# Pairing a minibinder with a LuxR family regulator

The site on this LuxR family transcriptional regulator from Symbiopectobacterium poses a mixed chemical problem. A strand edge offers backbone hydrogen bonds, while the neighboring helices present nonpolar side chains interspersed with charges. The 94-residue minibinder meets this surface mainly with its first helix and fourth strand. All structures and outcomes here are computed, so any statement about binding is a prediction.

Target sequence: MVDVVANSKYNYMGGGFVFVDFSLANIKIFTNARWLDYPTRSGLRLILVSDKLMEPLAAYWKVRDDRIFSVLYTSDGYENILKSIDKIYLRKMNATRVRGRMTEKEVSVLFLVLDGCSLKEIAGELQIGSKRLYNIKYSIERKLGVRLFHAFQF

Starting binder: SIEEEVKEILENAKKMFEEFAEFLEEINGGEKFELEMEFKEKKIGNIDIYILKARIKNEDKEYVLTLRIRVKDGKDIEIDIFLNTYPLKKKKKN

Modelled complex:
């Protein structure tokens, strides 16, 4: 997807952006609080190129940081993505998919899972009961469409 | 001048790419990655294009950072930055 954006002839309309491969495979980058420190040094606003599974996390970041200008959705198909790119270069935001946006609590749990913490360690770290943690874990899994301890093995 | 501005952008991007490579090593438990940079320029009509690409890789994944500078009619500068990841299989750009 990012390669298609890079080769699009429609992006000659002045000013540029940082296009970020916001895919599930890269999730460790985007759950580290410092990730935004690097692409924002250019002074350019960011475009998150999100796969379907990452849409809830893309929504979380889009709401938190106004340096993120828009989100592109790889699930939209080629023609719709090209139209969205045209809008971006005309400095028009695409509508952000906010359904299932991750909450602060859910992102905190997700970050600890990605750091390799067990459910017991997470419960202790966040000082929450196991039943509450299970409900948070279930909510994350429903939103991302994956099982946390199965999907993030490297 | 435009030439000086392009040079400054390239140097700042090179530094940013190097620092991002260090960040990637940090979040991967200090694992060392190889960093290779390449620079290309080309002209398409009235547009001069400068491309700086950093490949940051280990045995099983590669991150590719690309800076593209487009200068239209020798005066209008547009900058784009691209971050791609190729875990397991690499794809070469043409």
């Amino acid at each position: 997807m990012v390669d298609v954006v890079a080769n699009s002839k429609y992006n000659y309309m002045g000013g540029g952006f940082v296009f970020v491969d916001f895919s599930l495979a890269n999730i460790k980058i985007f759950t580290n609080a410092r990730w935004l420190d690097y692409p924002t040094r250019s002074g350019l606003r960011l475009i998150l190129v999100s796969d379907k599974l990452m849409e809830p996390l893309a929504a979380y970041w889009k709401v938190r940081d106004d340096r993120i200008f828009s989100v592109l959705y790889t699930s939209d198909g080629y023609e719709n993505i090209l139209k969205s790119i045209d809008k971006i270069y005309l400095r028009k935001m695409n509508a952000t998919r906010v359904r299932g946006r991750m909450t602060e609590k859910e992102v905190s749990v997700l970050f600890l899972v990605l750091d390799g913490c067990s459910l017991k360690e997470i419960a202790g770290e966040l000082q929450i009961g196991s039943k509450r943690l299970y409900n948070i874990k279930y909510s994350i899994e429903r939103k991302l469409g994956v099982r946390l301890f199965h999907a993030f093995q490297f | 001048s435009i030439e000086e501005e392009v040079k400054e952008i390239l140097e700042n991007a090179k530094k940013m790419f190097e620092e991002f490579a260090e960040f990637l090593e940090e979040i991967n438990g200090g694992e060392k990655f190889e960093l290779e940079m390449e620079f290309k320029e080309k002209k398409i009509g009235n547009i001069d294009i400068y491309i700086l690409k950093a490949r940051i890789k280990n045995e099983d994944k590669e991150y590719v950072l690309t800076l593209r500078i487009r200068v239209k009619d020798g005066k209008d500068i547009e900058i784009d930055i691209f971050l791609n990841t190729y875990p397991l299989k690499k794809k070469k750009k043409n």

Each variant is built on and compared with the parent sequence, meaning the best design so far. Replacements are always in the binder.

## F23M

The binder's F23, on helix 1, rests against target N32, R34, W35 and Y38. Methionine comes out behind in the prediction and yields no reliable binding geometry. A flexible chain probably cannot reproduce the ring's broad contact.

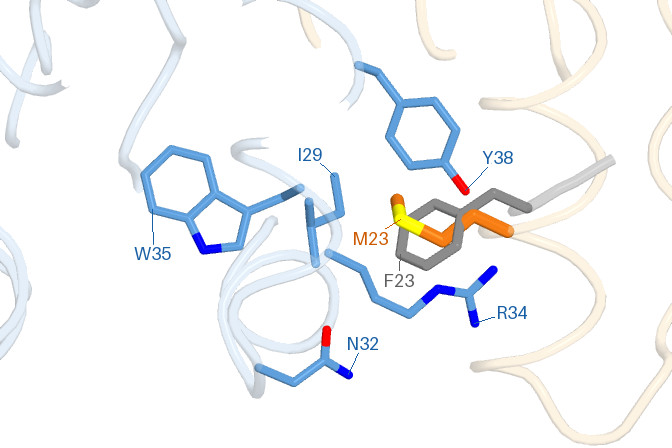
F23M near target N32, R34, W35 and Y38, with the old side chain gray, the new one orange and target residues blue. These views use one predicted model apiece and draw its polar contacts as dashes; the text counts only contacts that most of the models share.

## E19K

On the same helix, E19 lies against target Y38 and forms a salt bridge with R41. The lysine variant ranks worse. It still touches Y38, so the lost charge pair is the likely cost.

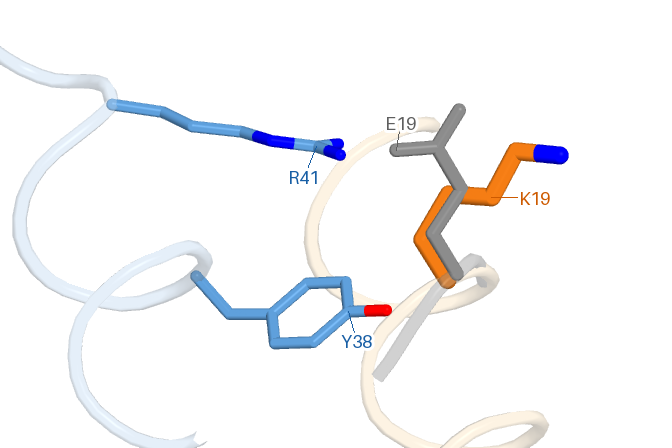
E19K with target Y38 and R41.

## F23V/F82W/Y86W

Alongside F23, this variant replaces two strand 4 residues: F82, which contacts target V2, V5, A6 and F19, and Y86, which hydrogen-bonds to target D3. It scores far below the parent sequence. The model finds no convincing complex, and the effects of shrinking one ring and enlarging two cannot be separated.

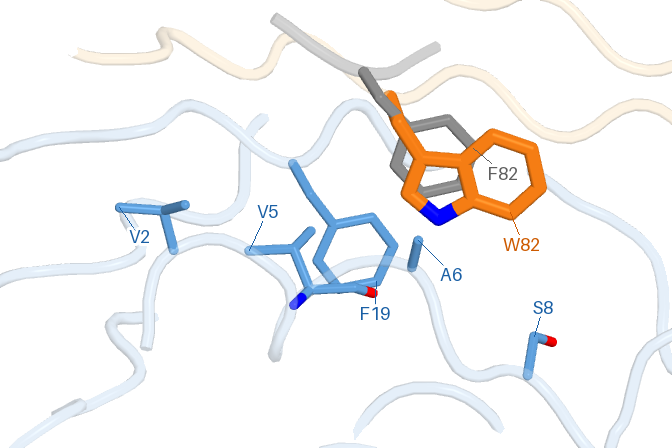
F82W among target V2, V5, A6 and F19.

## L24W

The binder's L24 sits on helix 1 against target I29. Tryptophan is computed to be strongly unfavorable. Its placement is uncertain, but the indole may be too bulky here.

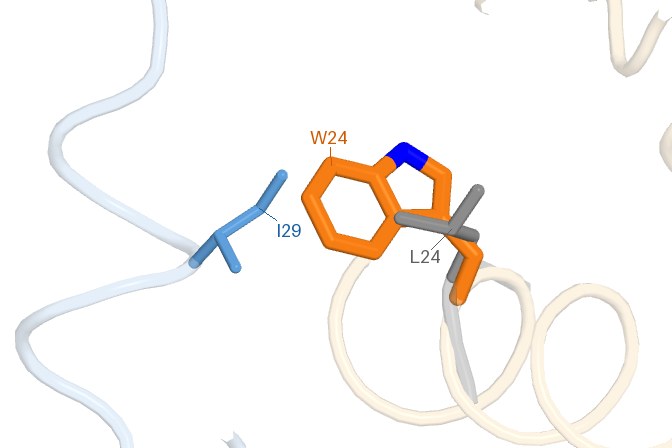
L24W near target I29, overlaid on the earlier design's pose.

## L24Q

Glutamine now replaces the same leucine beside target I29. This variant ranks far worse, again without a dependable pose. Since glutamine is close to leucine in size but polar, the two results suggest that both shape and hydrophobicity matter.

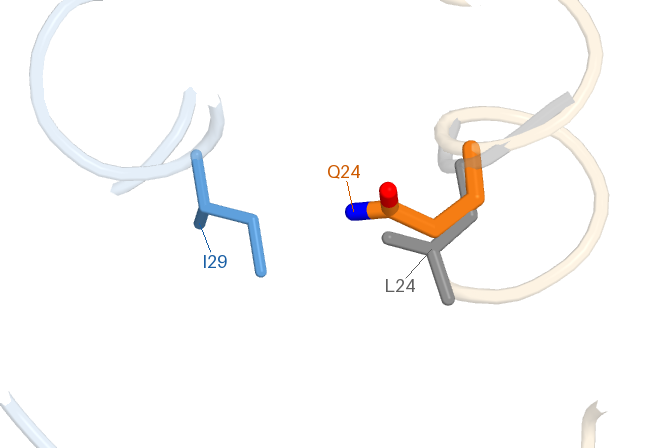
L24Q near target I29, overlaid on the earlier design's pose.

## E3L/D80N

E3, on helix 1, has no persistent target contact, while D80, on strand 4, hydrogen-bonds to the backbone of target F17 and to Y89. The pair comes out far ahead in the prediction and becomes the parent sequence.

N80 keeps both bonds and L3 stays out of the interface, so the contacts do not explain the gain. A neutral amide may be easier to bury than a carboxylate, but neither replacement is tested alone.

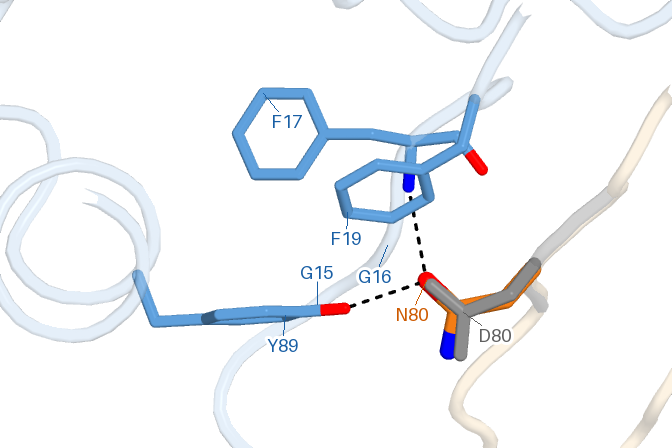
D80N with target F17 and Y89.

## E19R

Arginine replaces the glutamate that touches target Y38 and pairs with R41. The variant scores well below its parent. R19 keeps the Y38 contact but brings a positive charge close to R41, and binder F20 loses target I29. As with lysine, charge reversal is the likely problem.

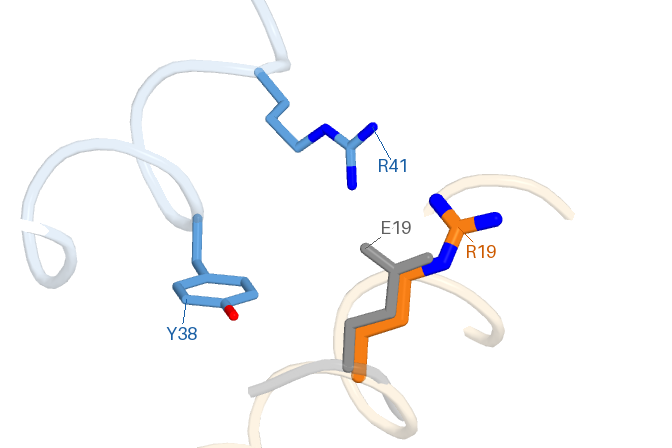
E19R with target Y38 and R41.

## N28Y/E78D/I79V

N28, on helix 1, makes no lasting target contact. On strand 4, E78 now touches target M13, and I79 touches L44. The combination ranks better and is carried forward.

Y28 leans on target K28, D78 grazes G15, and V79 retains L44 while adding backbone pairing with G16. Binder F20 loses target I29. The added packing or strand pairing could help, though no single replacement can be credited.

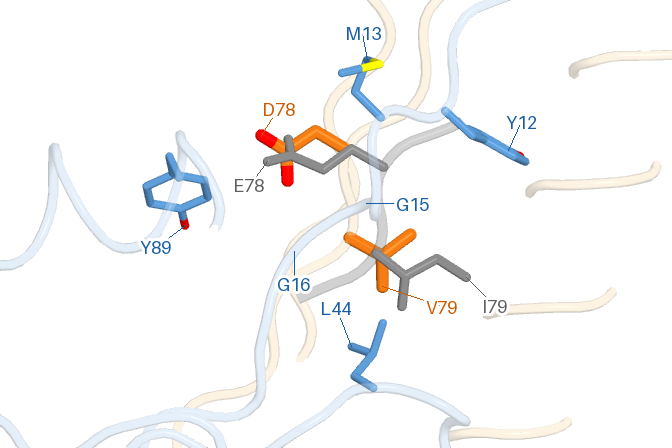
E78D/I79V near target M13, G15, G16 and L44.

## E19N/N84D

E19 holds the salt bridge to target R41, and N84, on strand 4, only brushes target D21. Replacing both is computed to be very unfavorable.

N19 touches Y38 without the bridge, while D84 contacts target V2 and lies near the acidic D3 and D21. Either electrostatic change could outweigh a new contact between binder M16 and target P39.

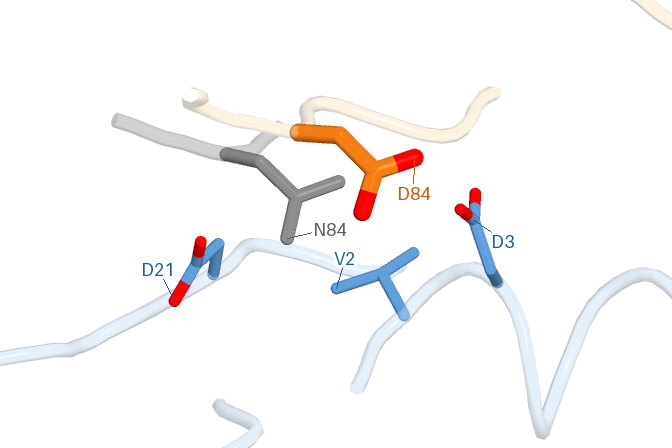
N84D among target V2, D3 and D21.

## D76I/N84R

D76, on strand 4, has no stable target contact, and N84 is just within reach of target D21. This variant comes out behind in the prediction.

R84 contacts target V2 and forms a salt bridge with D3, and binder M16 reaches target P39. However, V79 loses its backbone pairing with target G16. I76 stays clear of the target but might disturb the binder's fold. A new salt bridge evidently does not guarantee a better variant.

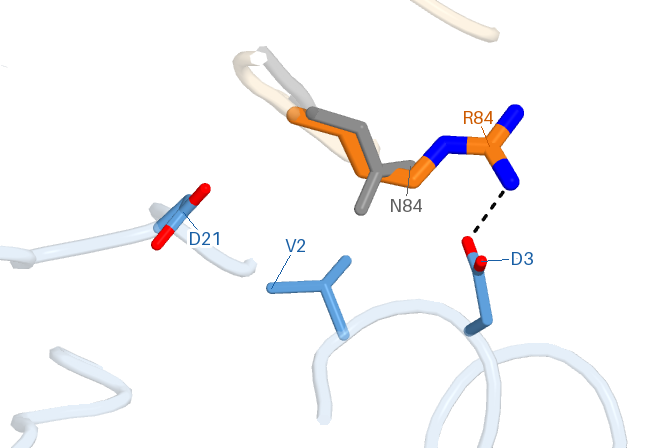
N84R among target V2, D3 and D21.

## L24V/E26I/F82L

In the parent sequence, L24 contacts target I29, E26 on helix 1 forms a salt bridge with R34, and F82 lies on F19. The triple replacement ranks much worse and has no trustworthy pose. It shrinks two nonpolar side chains and removes a charge, and any of these could be responsible.

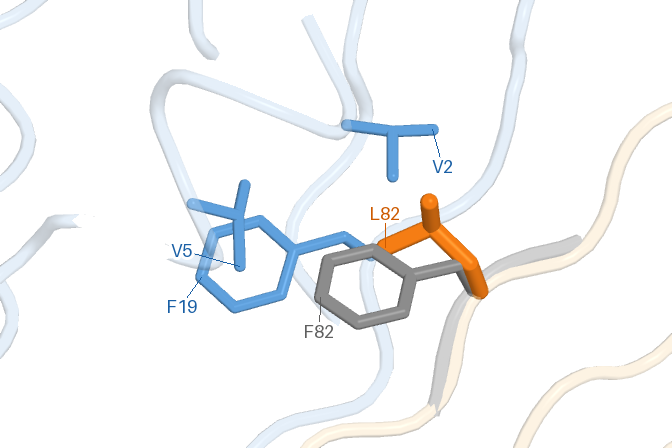
F82L near target V2, V5 and F19.

## F23S/E26Q

Both residues meet target R34: E26 through its charge, and F23 as part of its contact with N32, W35 and Y38. The variant scores far below the parent sequence, and its binding geometry is unresolved. Losing the ring fits the F23M result, although neutralizing E26 may contribute.

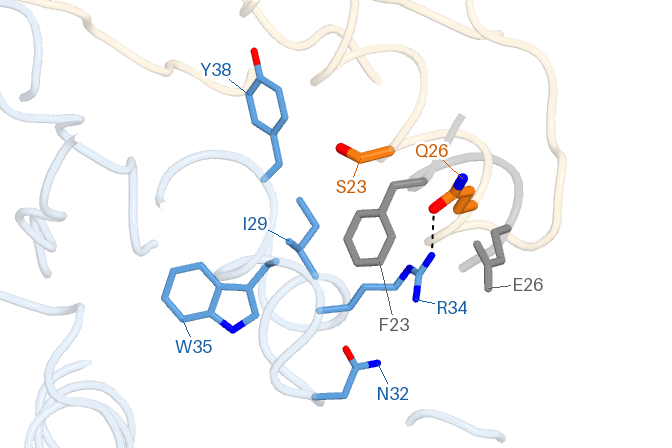
F23S/E26Q near target N32, R34, W35 and Y38.

## L83F

On strand 4, L83 pairs its backbone with target F19 and D21 and sets its side chain on V20. Phenylalanine is computed to be favorable, giving a new parent sequence.

F83 keeps the backbone bonds and now contacts target V18 and P39. Binder M16 also reaches P39 and Y86 touches target D3, although V79 loses its pairing with G16. The larger ring probably fills the space between the target's strand and helix more fully.

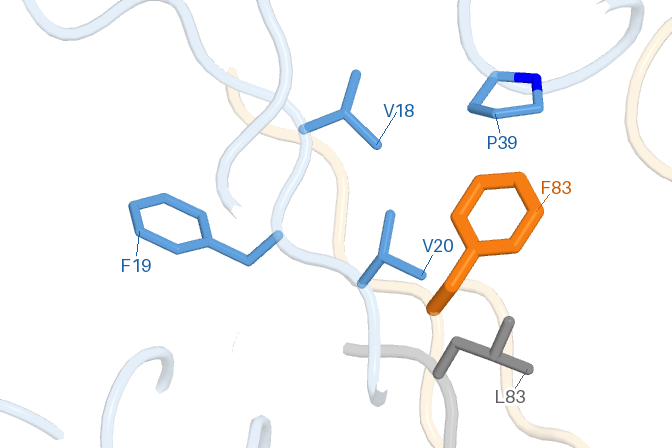
L83F among target V18, F19, V20 and P39.

## I27H

I27, on helix 1, contacts target K28 and I29 and makes a backbone hydrogen bond to K28. Histidine falls far behind in the prediction. H27 still touches and hydrogen-bonds to K28 but trades I29 for N32, and binder Y86 loses target D3. As at position 24, I29 seems to prefer an aliphatic partner.

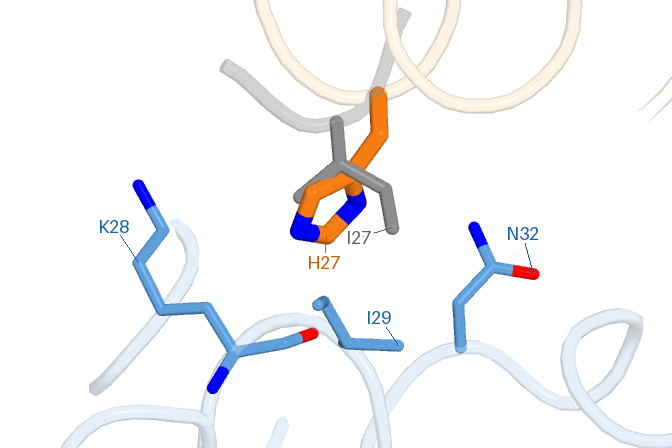
I27H with target K28, I29 and N32.

## R68Q/F83L

R68, on strand 3, makes only a marginal contact with target A6, while F83 spans V18 and P39. The variant ranks worse.

Q68 gains a hydrogen bond to target Y10. L83 keeps the backbone pairing but loses the ring's contacts, and binder Y86 loses target D3. Undoing L83F plausibly accounts for the drop, leaving R68Q's own effect unknown.

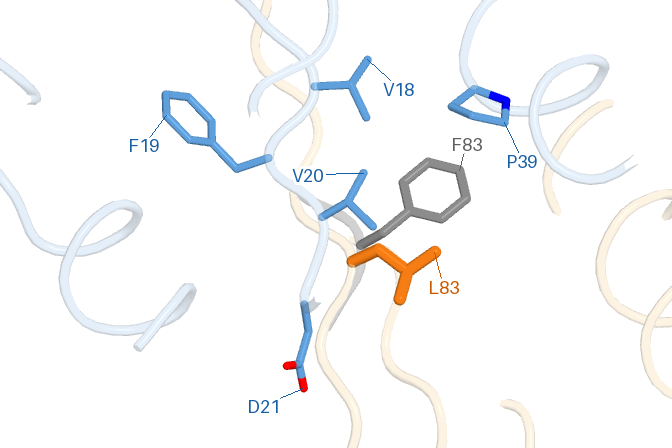
F83L among target V18, F19, V20, D21 and P39.

## I81L

I81, on strand 4, pairs its backbone with target F17 and F19 and contacts V18 and L44. Leucine scores about level with the parent sequence and is not adopted. The backbone bonds and V18 contact survive, which may be why losing L44, and binder M16's contact with target P39, costs little.

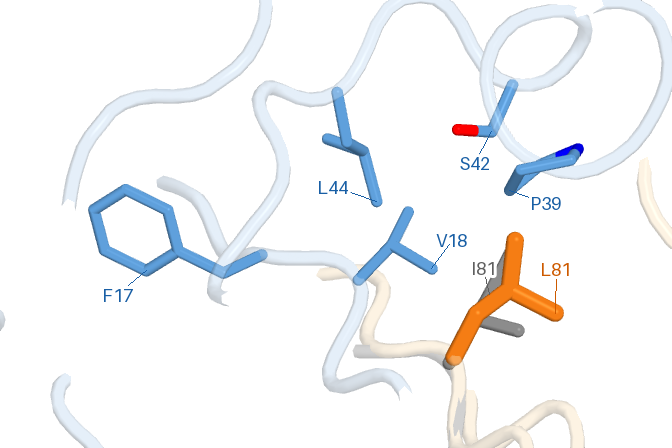
I81L near target F17, V18 and L44.

## V71I

V71, on strand 3, only skims target M13. Isoleucine is computed to be roughly neutral, so valine stays. I71 makes no sustained target contact, consistent with a peripheral position.

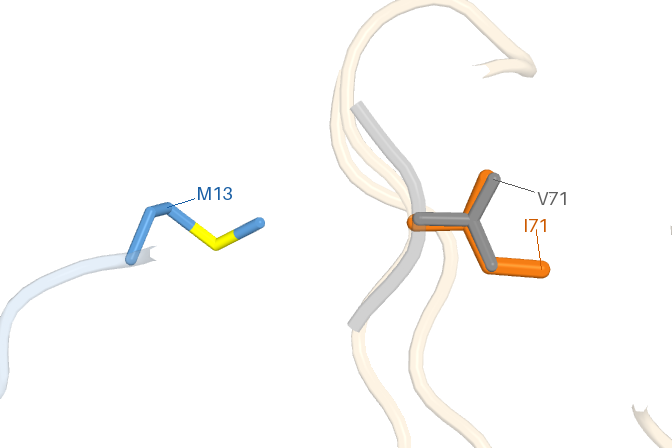
V71I near target M13.

## I81L/F83V

Both residues pair with the target strand and touch its V18, with I81 also reaching L44 and F83 reaching P39. The variant scores below the parent sequence.

Backbone pairing persists, but L81 loses L44 and V83 touches only V20. Binder M16 and Y86 lose target P39 and D3, respectively, and I27 shifts from target I29 to N32. Because I81L alone changes little, the smaller side chain at 83 is the likely cause.

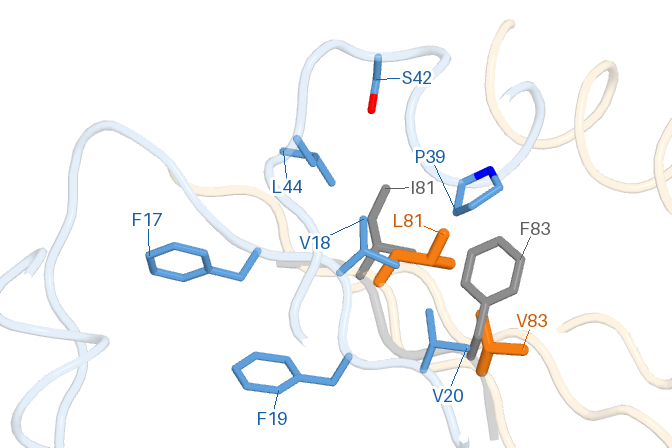
I81L/F83V near target V18, V20, P39 and L44.

## The resulting design

The best design carries E3L/N28Y/E78D/I79V/D80N/L83F. It ranks far better than the start, and its interface is predicted with confidence.

Final binder: SILEEVKEILENAKKMFEEFAEFLEEIYGGEKFELEMEFKEKKIGNIDIYILKARIKNEDKEYVLTLRIRVKDGKDIDVNIFFNTYPLKKKKKN

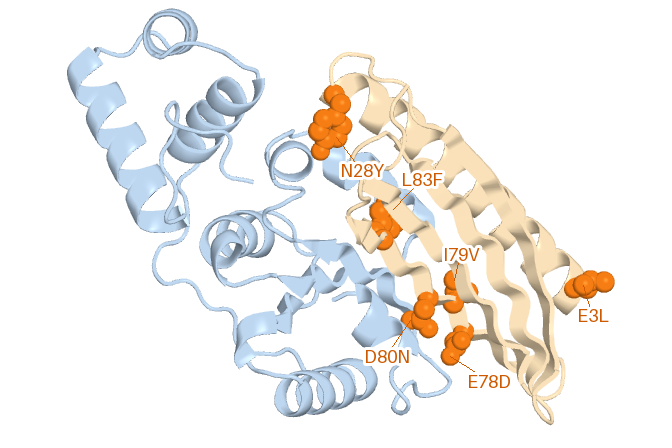
The final complex, with the target pale blue, the binder pale orange and side chains that differ from the start as orange spheres.

## What this target wants

The predictions favor a binder strand that hydrogen-bonds along the backbone of target F17, F19 and D21. On that strand, position 83 does best with phenylalanine reaching target V18 and P39, while 81 accepts isoleucine or leucine. F82 covers target V2, V5, A6 and F19, though it is never replaced alone. N80 and Y28 belong to favored combinations, with their individual contributions unresolved.

On helix 1, the predictions favor an aromatic ring at 23 against target W35 and Y38, aliphatic residues at 24 and 27 against I29, and glutamate at 19 opposite R41. E26 pairs with target R34, with less direct evidence of its importance. They disfavor positive charge at 19, bulky or polar partners for target I29, and giving up the rings at 23 and 83.